# Mutating a nanobody against a 4Fe-4S ferredoxin-type protein

The target is a 4Fe-4S ferredoxin-type domain-containing protein.

Target sequence: MRVDGTFIGVQVDDAAAQDGAIAAKLTEVCPVDIFADAGGTVQVVEGNVDECVLCRLCMDATPAGTVTILKLYDDEATLA

Starting nanobody, numbered sequentially rather than by an antibody scheme: QVQLVESGGGLVQAGGSLRLSCAASGFTSVIQLMAWYRQAPGKEREWVAAILVSRDRPRYADSVKGRFTISRDNAKNTVYLQMNSLKPEDTAVYYCNVDAGYGHFHVEYYWGQGTQVTVSA

The two are predicted to dock like this:
Amino acid sequence: MRVDGTFIGVQVDDAAAQDGAIAAKLTEVCPVDIFADAGGTVQVVEGNVDECVLCRLCMDATPAGTVTILKLYDDEATLA
Amino acid sequence: QVQLVESGGGLVQAGGSLRLSCAASGFTSVIQLMAWYRQAPGKEREWVAAILVSRDRPRYADSVKGRFTISRDNAKNTVYLQMNSLKPEDTAVYYCNVDAGYGHFHVEYYWGQGTQVTVSA
Repeated sequence: MRVDGTFIGVQVDDAAAQDGAIAAKLTEVCPVDIFADAGGTVQVVEGNVDECVLCRLCMDATPAGTVTILKLYDDEATLA
Repeated sequence: QVQLVESGGGLVQAGGSLRLSCAASGFTSVIQLMAWYRQAPGKEREWVAAILVSRDRPRYADSVKGRFTISRDNAKNTVYLQMNSLKPEDTAVYYCNVDAGYGHFHVEYYWGQGTQVTVSA
């Protein structure tokens, strides 16, 4: 799944988005509440996406490839 | 030149307390988030706590919530981790991590060298 704000795009692996443990972890770690747990699935809260501060917590707390953060102002370069 | 100076680690008995410090200096951009990670022998490094500087907003891993408190001194770019009710499972090398940038346009990541925390039964 992918949800874009003006400056930031958030992408979550489709299979991982159905994992209740992933939904809980992403909700726990994001300091600006980009993620929510929608009945055991990942919800990306569109209104909060541009609040991202590029902290990498969501990427660090989940398996590699679970979350991708895109800098839309930089030709969609991924946050490494 | 960027520096992260960690201190406060040591040996403590279960139920005890320690306070870790990480003083950050030499950054050319705005510090946005300060965090603590830990790595026990034979395990992957795991996130422990973070504080969002702009909102003074802490976040905690479930394993430490209620026992650990992250805080910072705004004037000194120093982050603290107060660790109470320590358990042997908290034994690890604790790493300071600092994220700096200008909102979404530039991000610098720095890691400290780590400080050992050992909790005996």

Nothing here is measured in a lab: all structures and outcomes are computer predictions.

## The CDR loops around target P31 and L57

Binder L33, in CDR1, rests against target C55 and L57. Does L33V bring a predicted gain, a loss or no change?

A gain. Valine keeps the C55 contact but leaves L57, while binder Q32 reaches target V53 and framework W47 reaches target A61. The shorter side chain may let its neighbours settle closer. This variant becomes the parent, the design on which further mutations are made.

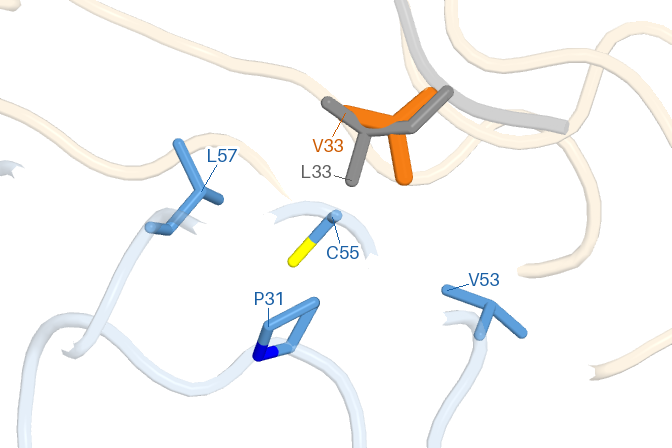
L33V beside target P31, V53, C55 and L57, with the old side chain gray, the new one orange and target residues blue. Each close-up shows one of several predicted models, with close polar atoms joined by dashes; the text counts only contacts that most of the models share.

In CDR2, A50 touches target L57 and L52 touches target P31; in CDR3, F105 meets target F7 and Y73. With A50T, L52Y and F105I, would the modelled complex be more or less stable?

Much less stable. The variant has no reliable placement on the target, so its contacts cannot be read. The larger CDR2 side chains may crowd the interface, but no single mutation can be blamed.

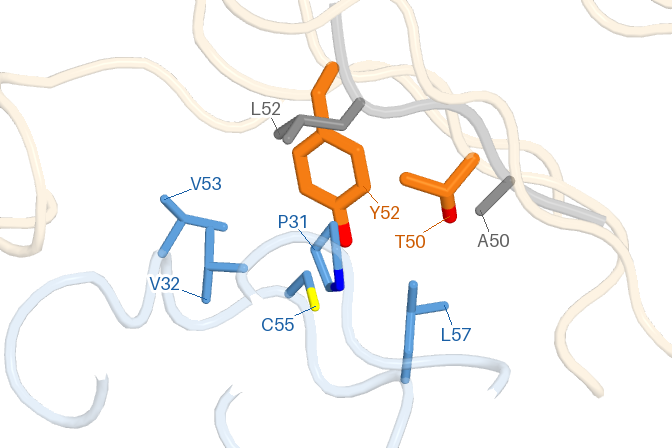
L52Y and A50T near target P31, V32, V53, C55 and L57.

Binder R59, in CDR2, lies against target E28 and V29, hydrogen-bonds to the E28 backbone and forms a salt bridge with target D33. D99, in CDR3, bonds to the target's C55 backbone. Are R59P and D99N together predicted to strengthen or weaken binding?

To strengthen it, and both carry forward. Proline keeps the E28 and V29 packing without the polar bonds. Asparagine touches C55 and bonds to the target's V53 backbone, and binder V33 reaches target L57. A stiffer loop, or shedding a negative charge near an acidic target, could explain the gain.

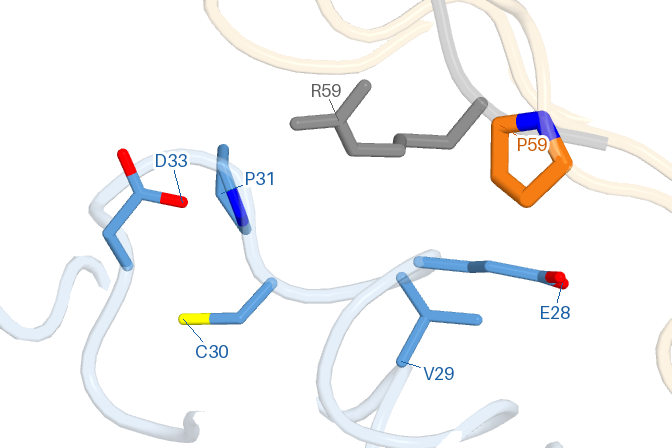
R59P beside target E28, V29, C30, P31 and D33.

Binder Q32, in CDR1, touches target V53, and A50 still touches target L57. Is predicted binding better after Q32L and A50D, or not?

It is far worse, with no dependable bound arrangement. Pressing a charged aspartate against a leucine is probably costly, though Q32L may contribute.

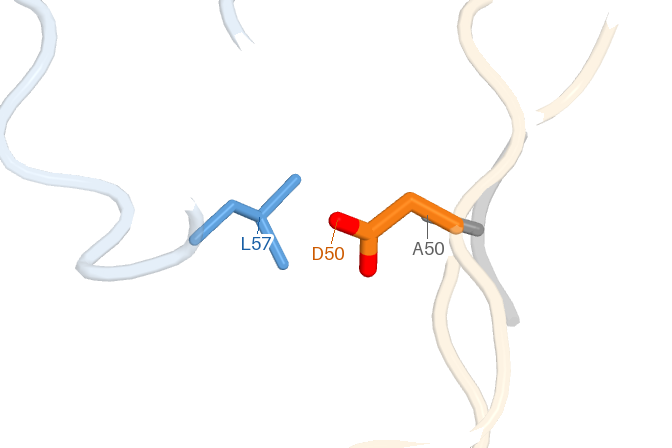
A50D near target L57, with the variant laid onto the parent's pose.

## CDR2 and its neighbours along target E28 to D33

Binder R55 lies on target P31, bonds to the target's C30 backbone and forms a salt bridge with its D33. Does R55G tend to improve or spoil predicted binding?

It tends to spoil it. Glycine makes no lasting contact, and nearby binder S54 loses its bond to the target's P31 backbone. Arginine probably anchors this stretch of loop.

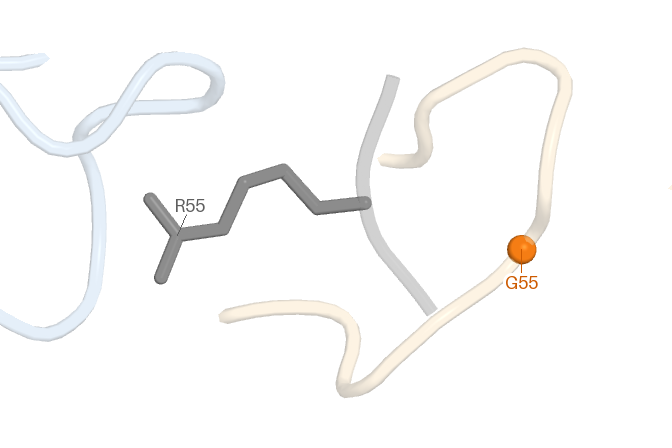
R55G, with the parent laid onto the variant's pose and no target residue close enough to draw.

Binder A50 sits against target L57, while N99 touches target C55 and bonds to the target's V53 backbone. Is the prediction for A50V with N99Y a gain, a loss or no change?

A large loss, leaving no trustworthy pose. Both mutations add bulk where room may be scarce. Threonine, aspartate and valine at binder position 50 have all accompanied such a collapse, although none appears alone.

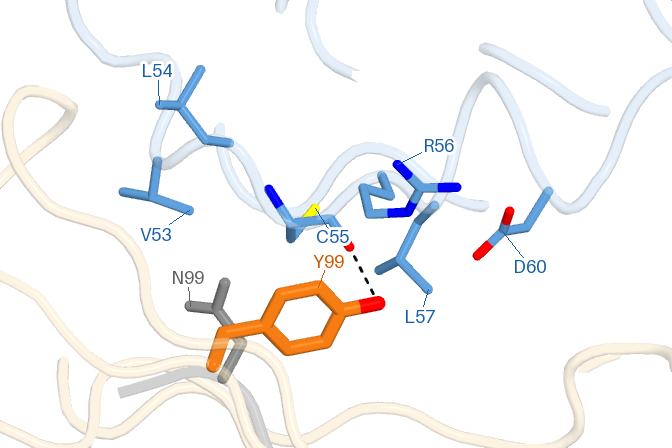
N99Y near target V53, L54, C55, R56, L57 and D60.

Within CDR2, L52 touches target V29 and P31, S54 bonds to the target's P31 backbone, and P59 covers target E28 and V29. Would L52I, S54L and P59N make the modelled complex more or less stable?

Less stable. Isoleucine keeps both contacts, but the new leucine holds nothing steadily and asparagine retains only V29. Binder R55 also slips off target C30 and P31. Losing serine's hydroxyl or proline's rigidity may unsettle the loop.

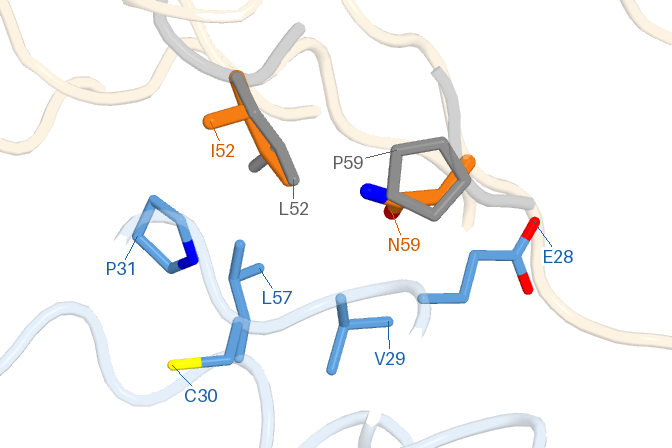
L52I and P59N beside target E28, V29, C30, P31 and L57.

Binder P59 rests on target E28 and V29. In CDR3, G103 grazes target C52 and V53, and Y109 both packs against target L54 and bonds to its backbone. Are P59L, G103I and Y109G predicted to strengthen or weaken binding?

To weaken it. Leucine keeps proline's contacts and isoleucine reaches target E51, but the new glycine only brushes target L54. Binder W47 and L52 both leave target V29. These losses, including the hydrogen bond at position 109, plausibly outweigh the added contacts.

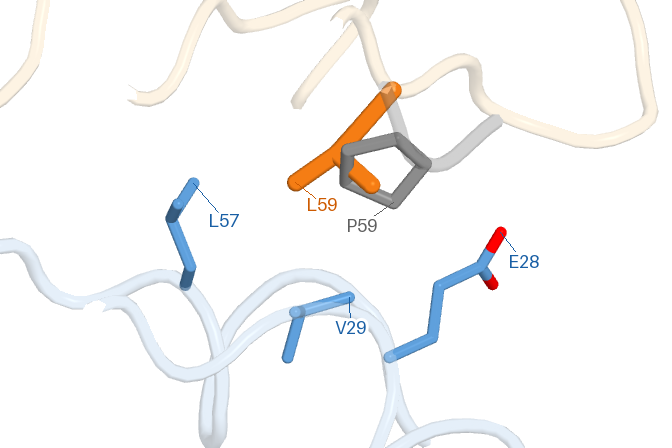
P59L beside target E28, V29 and L57.

Binder R55 still engages target C30, P31 and D33. Is predicted binding better after R55L?

No, it is worse. Leucine finds no stable contact, and binder L52 again leaves target V29. Since glycine also loses ground, the site seems to need arginine's reach and charge rather than bulk alone.

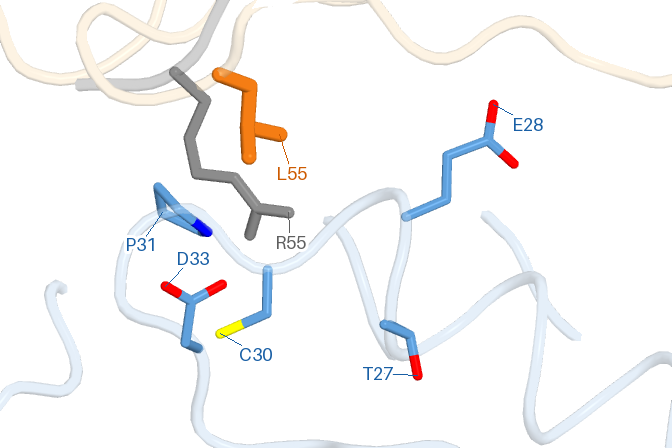
R55L near target T27, E28, C30, P31 and D33.

Binder P59 touches target E28 and V29, G103 skims target C52 and V53, and F105 meets target F7. Do P59R, G103D and F105L tend to improve or spoil predicted binding?

They tend to spoil it. Arginine restores a salt bridge to target D33 and bonds to the target's E28 and C30 backbones. Leucine meets target F7, I8 and Y73, while aspartate has no steady partner. However, the pose shifts, and binder Q32, V33 and W47 lose contacts with target V53, L57 and D60, respectively. The new bonds apparently fail to offset the changed fit.

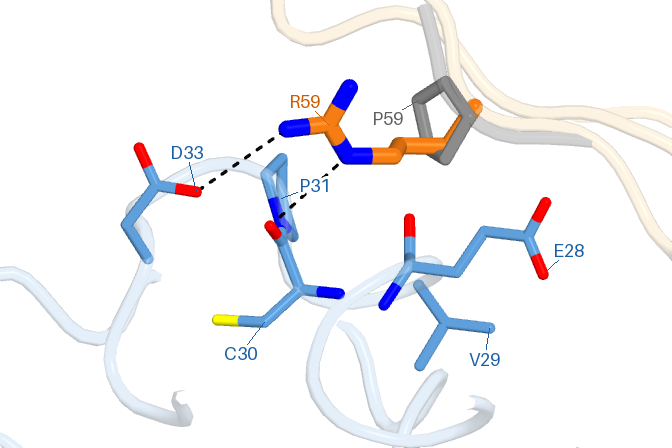
P59R beside target E28, V29, C30, P31 and D33, with the parent laid onto the variant's pose.

## CDR3 and its neighbours along target D50 to R56

Binder Q32 touches target V53. H104, in CDR3, packs against target F7, I8, L54 and Y73 and bonds to the target's D50 and C52 backbones. Y109 packs against and bonds to target L54. Do Q32H, H104R and Y109N give a predicted gain, a loss or no change?

A gain, and all three enter the parent. The new histidine keeps V53, arginine keeps only the D50 backbone bond, and asparagine keeps the L54 backbone bond. Binder V107 moves from target L54 to V53. With so much packing lost, the contacts do not explain the gain, though arginine's charge may suit the acidic surroundings.

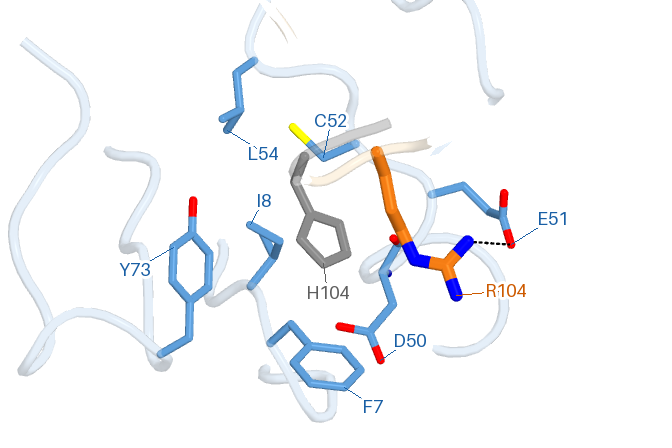
H104R near target F7, I8, D50, E51, C52, L54 and Y73.

Binder P58, in CDR2, has no regular target contact, and V107, in CDR3, touches target V53. Would P58E and V107I make the modelled complex more or less stable?

More stable, so both are kept. Glutamate makes no steady contact either, and isoleucine stays on V53. Neighbouring binder R57, however, gains bonds to the target's E28 and C30 backbones and a salt bridge with its D33. Removing proline may free the loop to position that arginine.

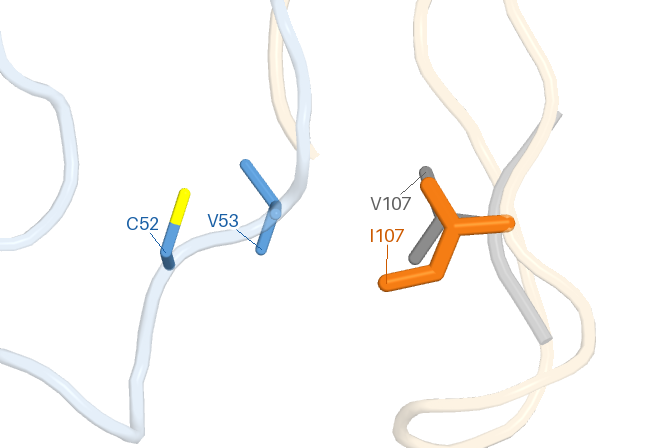
V107I beside target C52 and V53.

Binder I107 now rests on target V53. Is the reversal I107V predicted to strengthen or weaken binding?

Neither; predicted binding stays about the same, and the parent keeps isoleucine. Valine touches V53 too, so the extra carbon seems unimportant. This points to P58E as the likelier source of the preceding gain.

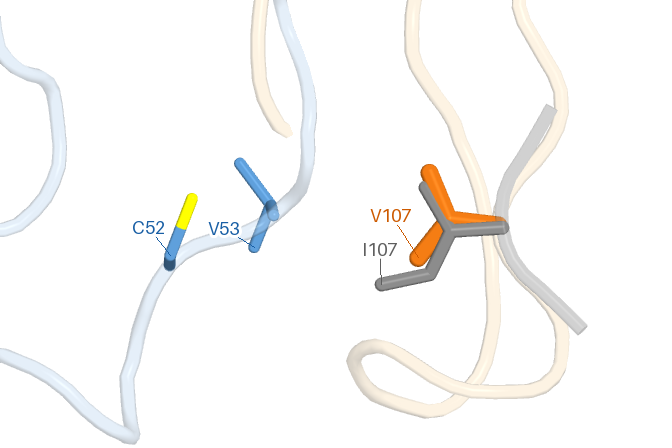
I107V beside target C52 and V53.

## The CDR2 and CDR3 contact patches

In the current parent, R55 lies along target P31, V32 and D33, forming a salt bridge with D33, and P59 covers target E28 and V29. Is predicted binding better after R55S and P59M, or not?

It is much worse. Serine has no lasting contact. Methionine keeps proline's partners and adds target L57, but binder V33 leaves target P31 and L52 leaves target V29. Losing arginine probably hurts, as before, and losing proline may compound it.

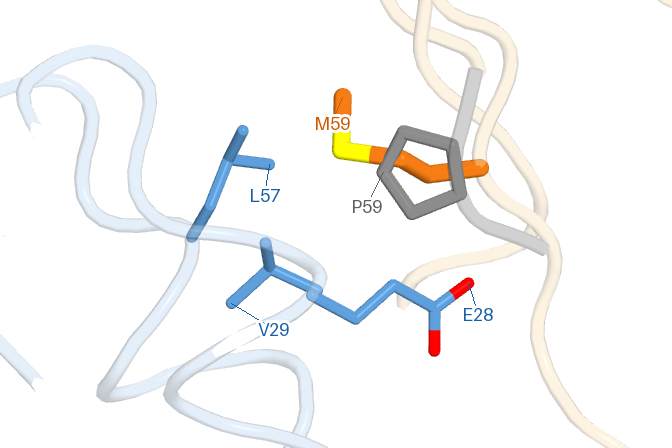
P59M beside target E28, V29 and L57.

Binder S54, N99 and N109 hydrogen-bond to the target backbone at P31, V53 and L54, respectively, and N99 also touches target C55. Do S54L, N99S and N109K tend to improve or spoil predicted binding?

They spoil it badly. Leucine makes no steady contact and serine scarcely reaches C55. Lysine bonds to the C55 backbone instead, but sits near the positive target R56. The lost original bonds and the charge repulsion are both plausible causes.

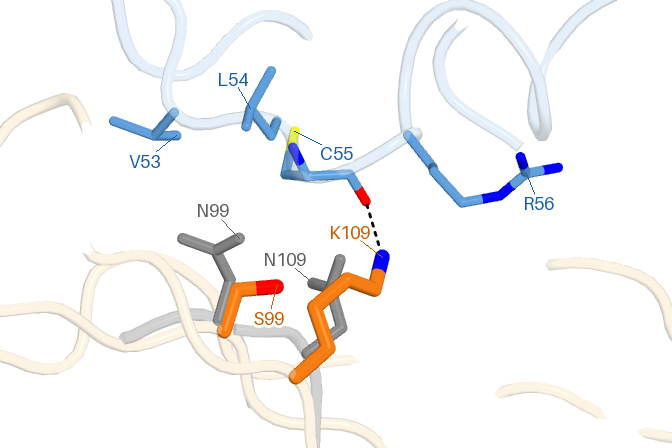
N109K and N99S near target V53, L54, C55 and R56.

In the current parent's model, R104 rests on target F7 and N109 bonds to the target's L54 backbone. Does restoring the starting residues, with R104H and N109Y, predict a gain, a loss or no change?

A loss. Histidine bonds to the target's D50 backbone, while tyrosine keeps the L54 bond and packs against target L54, C55 and R56. These richer contacts do not explain the result. It does suggest that at least one of R104 and N109 helps.

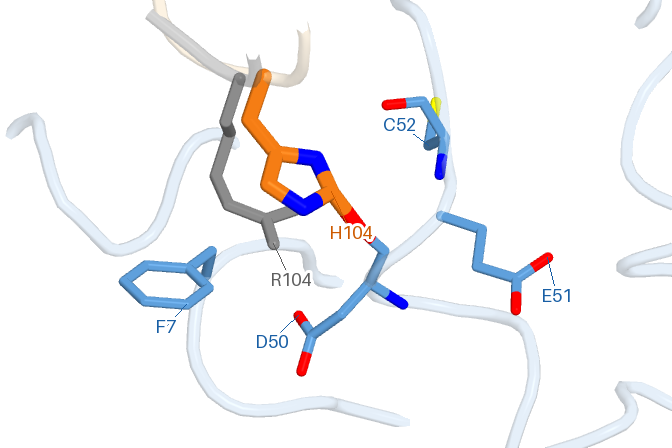
R104H near target F7, D50, E51 and C52.

## What this target wants from a binder

The best design carries Q32H, L33V, P58E, R59P, D99N, H104R, V107I and Y109N. Its interface is confidently modelled, and it is predicted to bind far better than the starting nanobody.

Its sequence: QVQLVESGGGLVQAGGSLRLSCAASGFTSVIHVMAWYRQAPGKEREWVAAILVSRDREPYADSVKGRFTISRDNAKNTVYLQMNSLKPEDTAVYYCNVNAGYGRFHIENYWGQGTQVTVSA

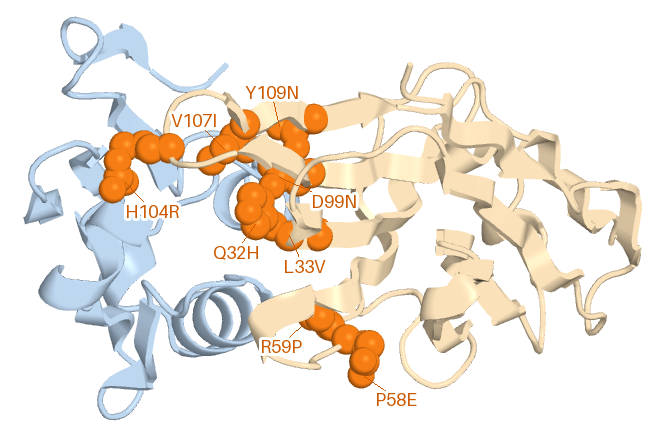
The whole final complex, with the target pale blue, the binder pale orange and side chains that differ from the start as orange spheres.

The predictions favor arginines at binder positions 55 and 57 to pair with target D33, with the clearest evidence for R55. Around target V29, P31, C55 and L57, they favor compact nonpolar residues: binder V33, A50, L52 and P59. Framework W47 joins this patch, while binder Y37, D62 and K65 make polar contacts with target D60, K25 and E28, respectively. Binder E58 seems to help indirectly.

Small polar side chains at binder positions 54, 99 and 109 suit the target backbone at P31, V53 and L54. Binder H32 and either valine or isoleucine at 107 cover target V53, while R104 and F105 meet target F7 and Y73.

The predictions disfavor replacing binder R55. Less certainly, because these mutations come in groups, they disfavor enlarging A50, replacing P59, losing the backbone bonds or placing lysine near target R56. Extra contacts alone do not reliably improve predicted binding.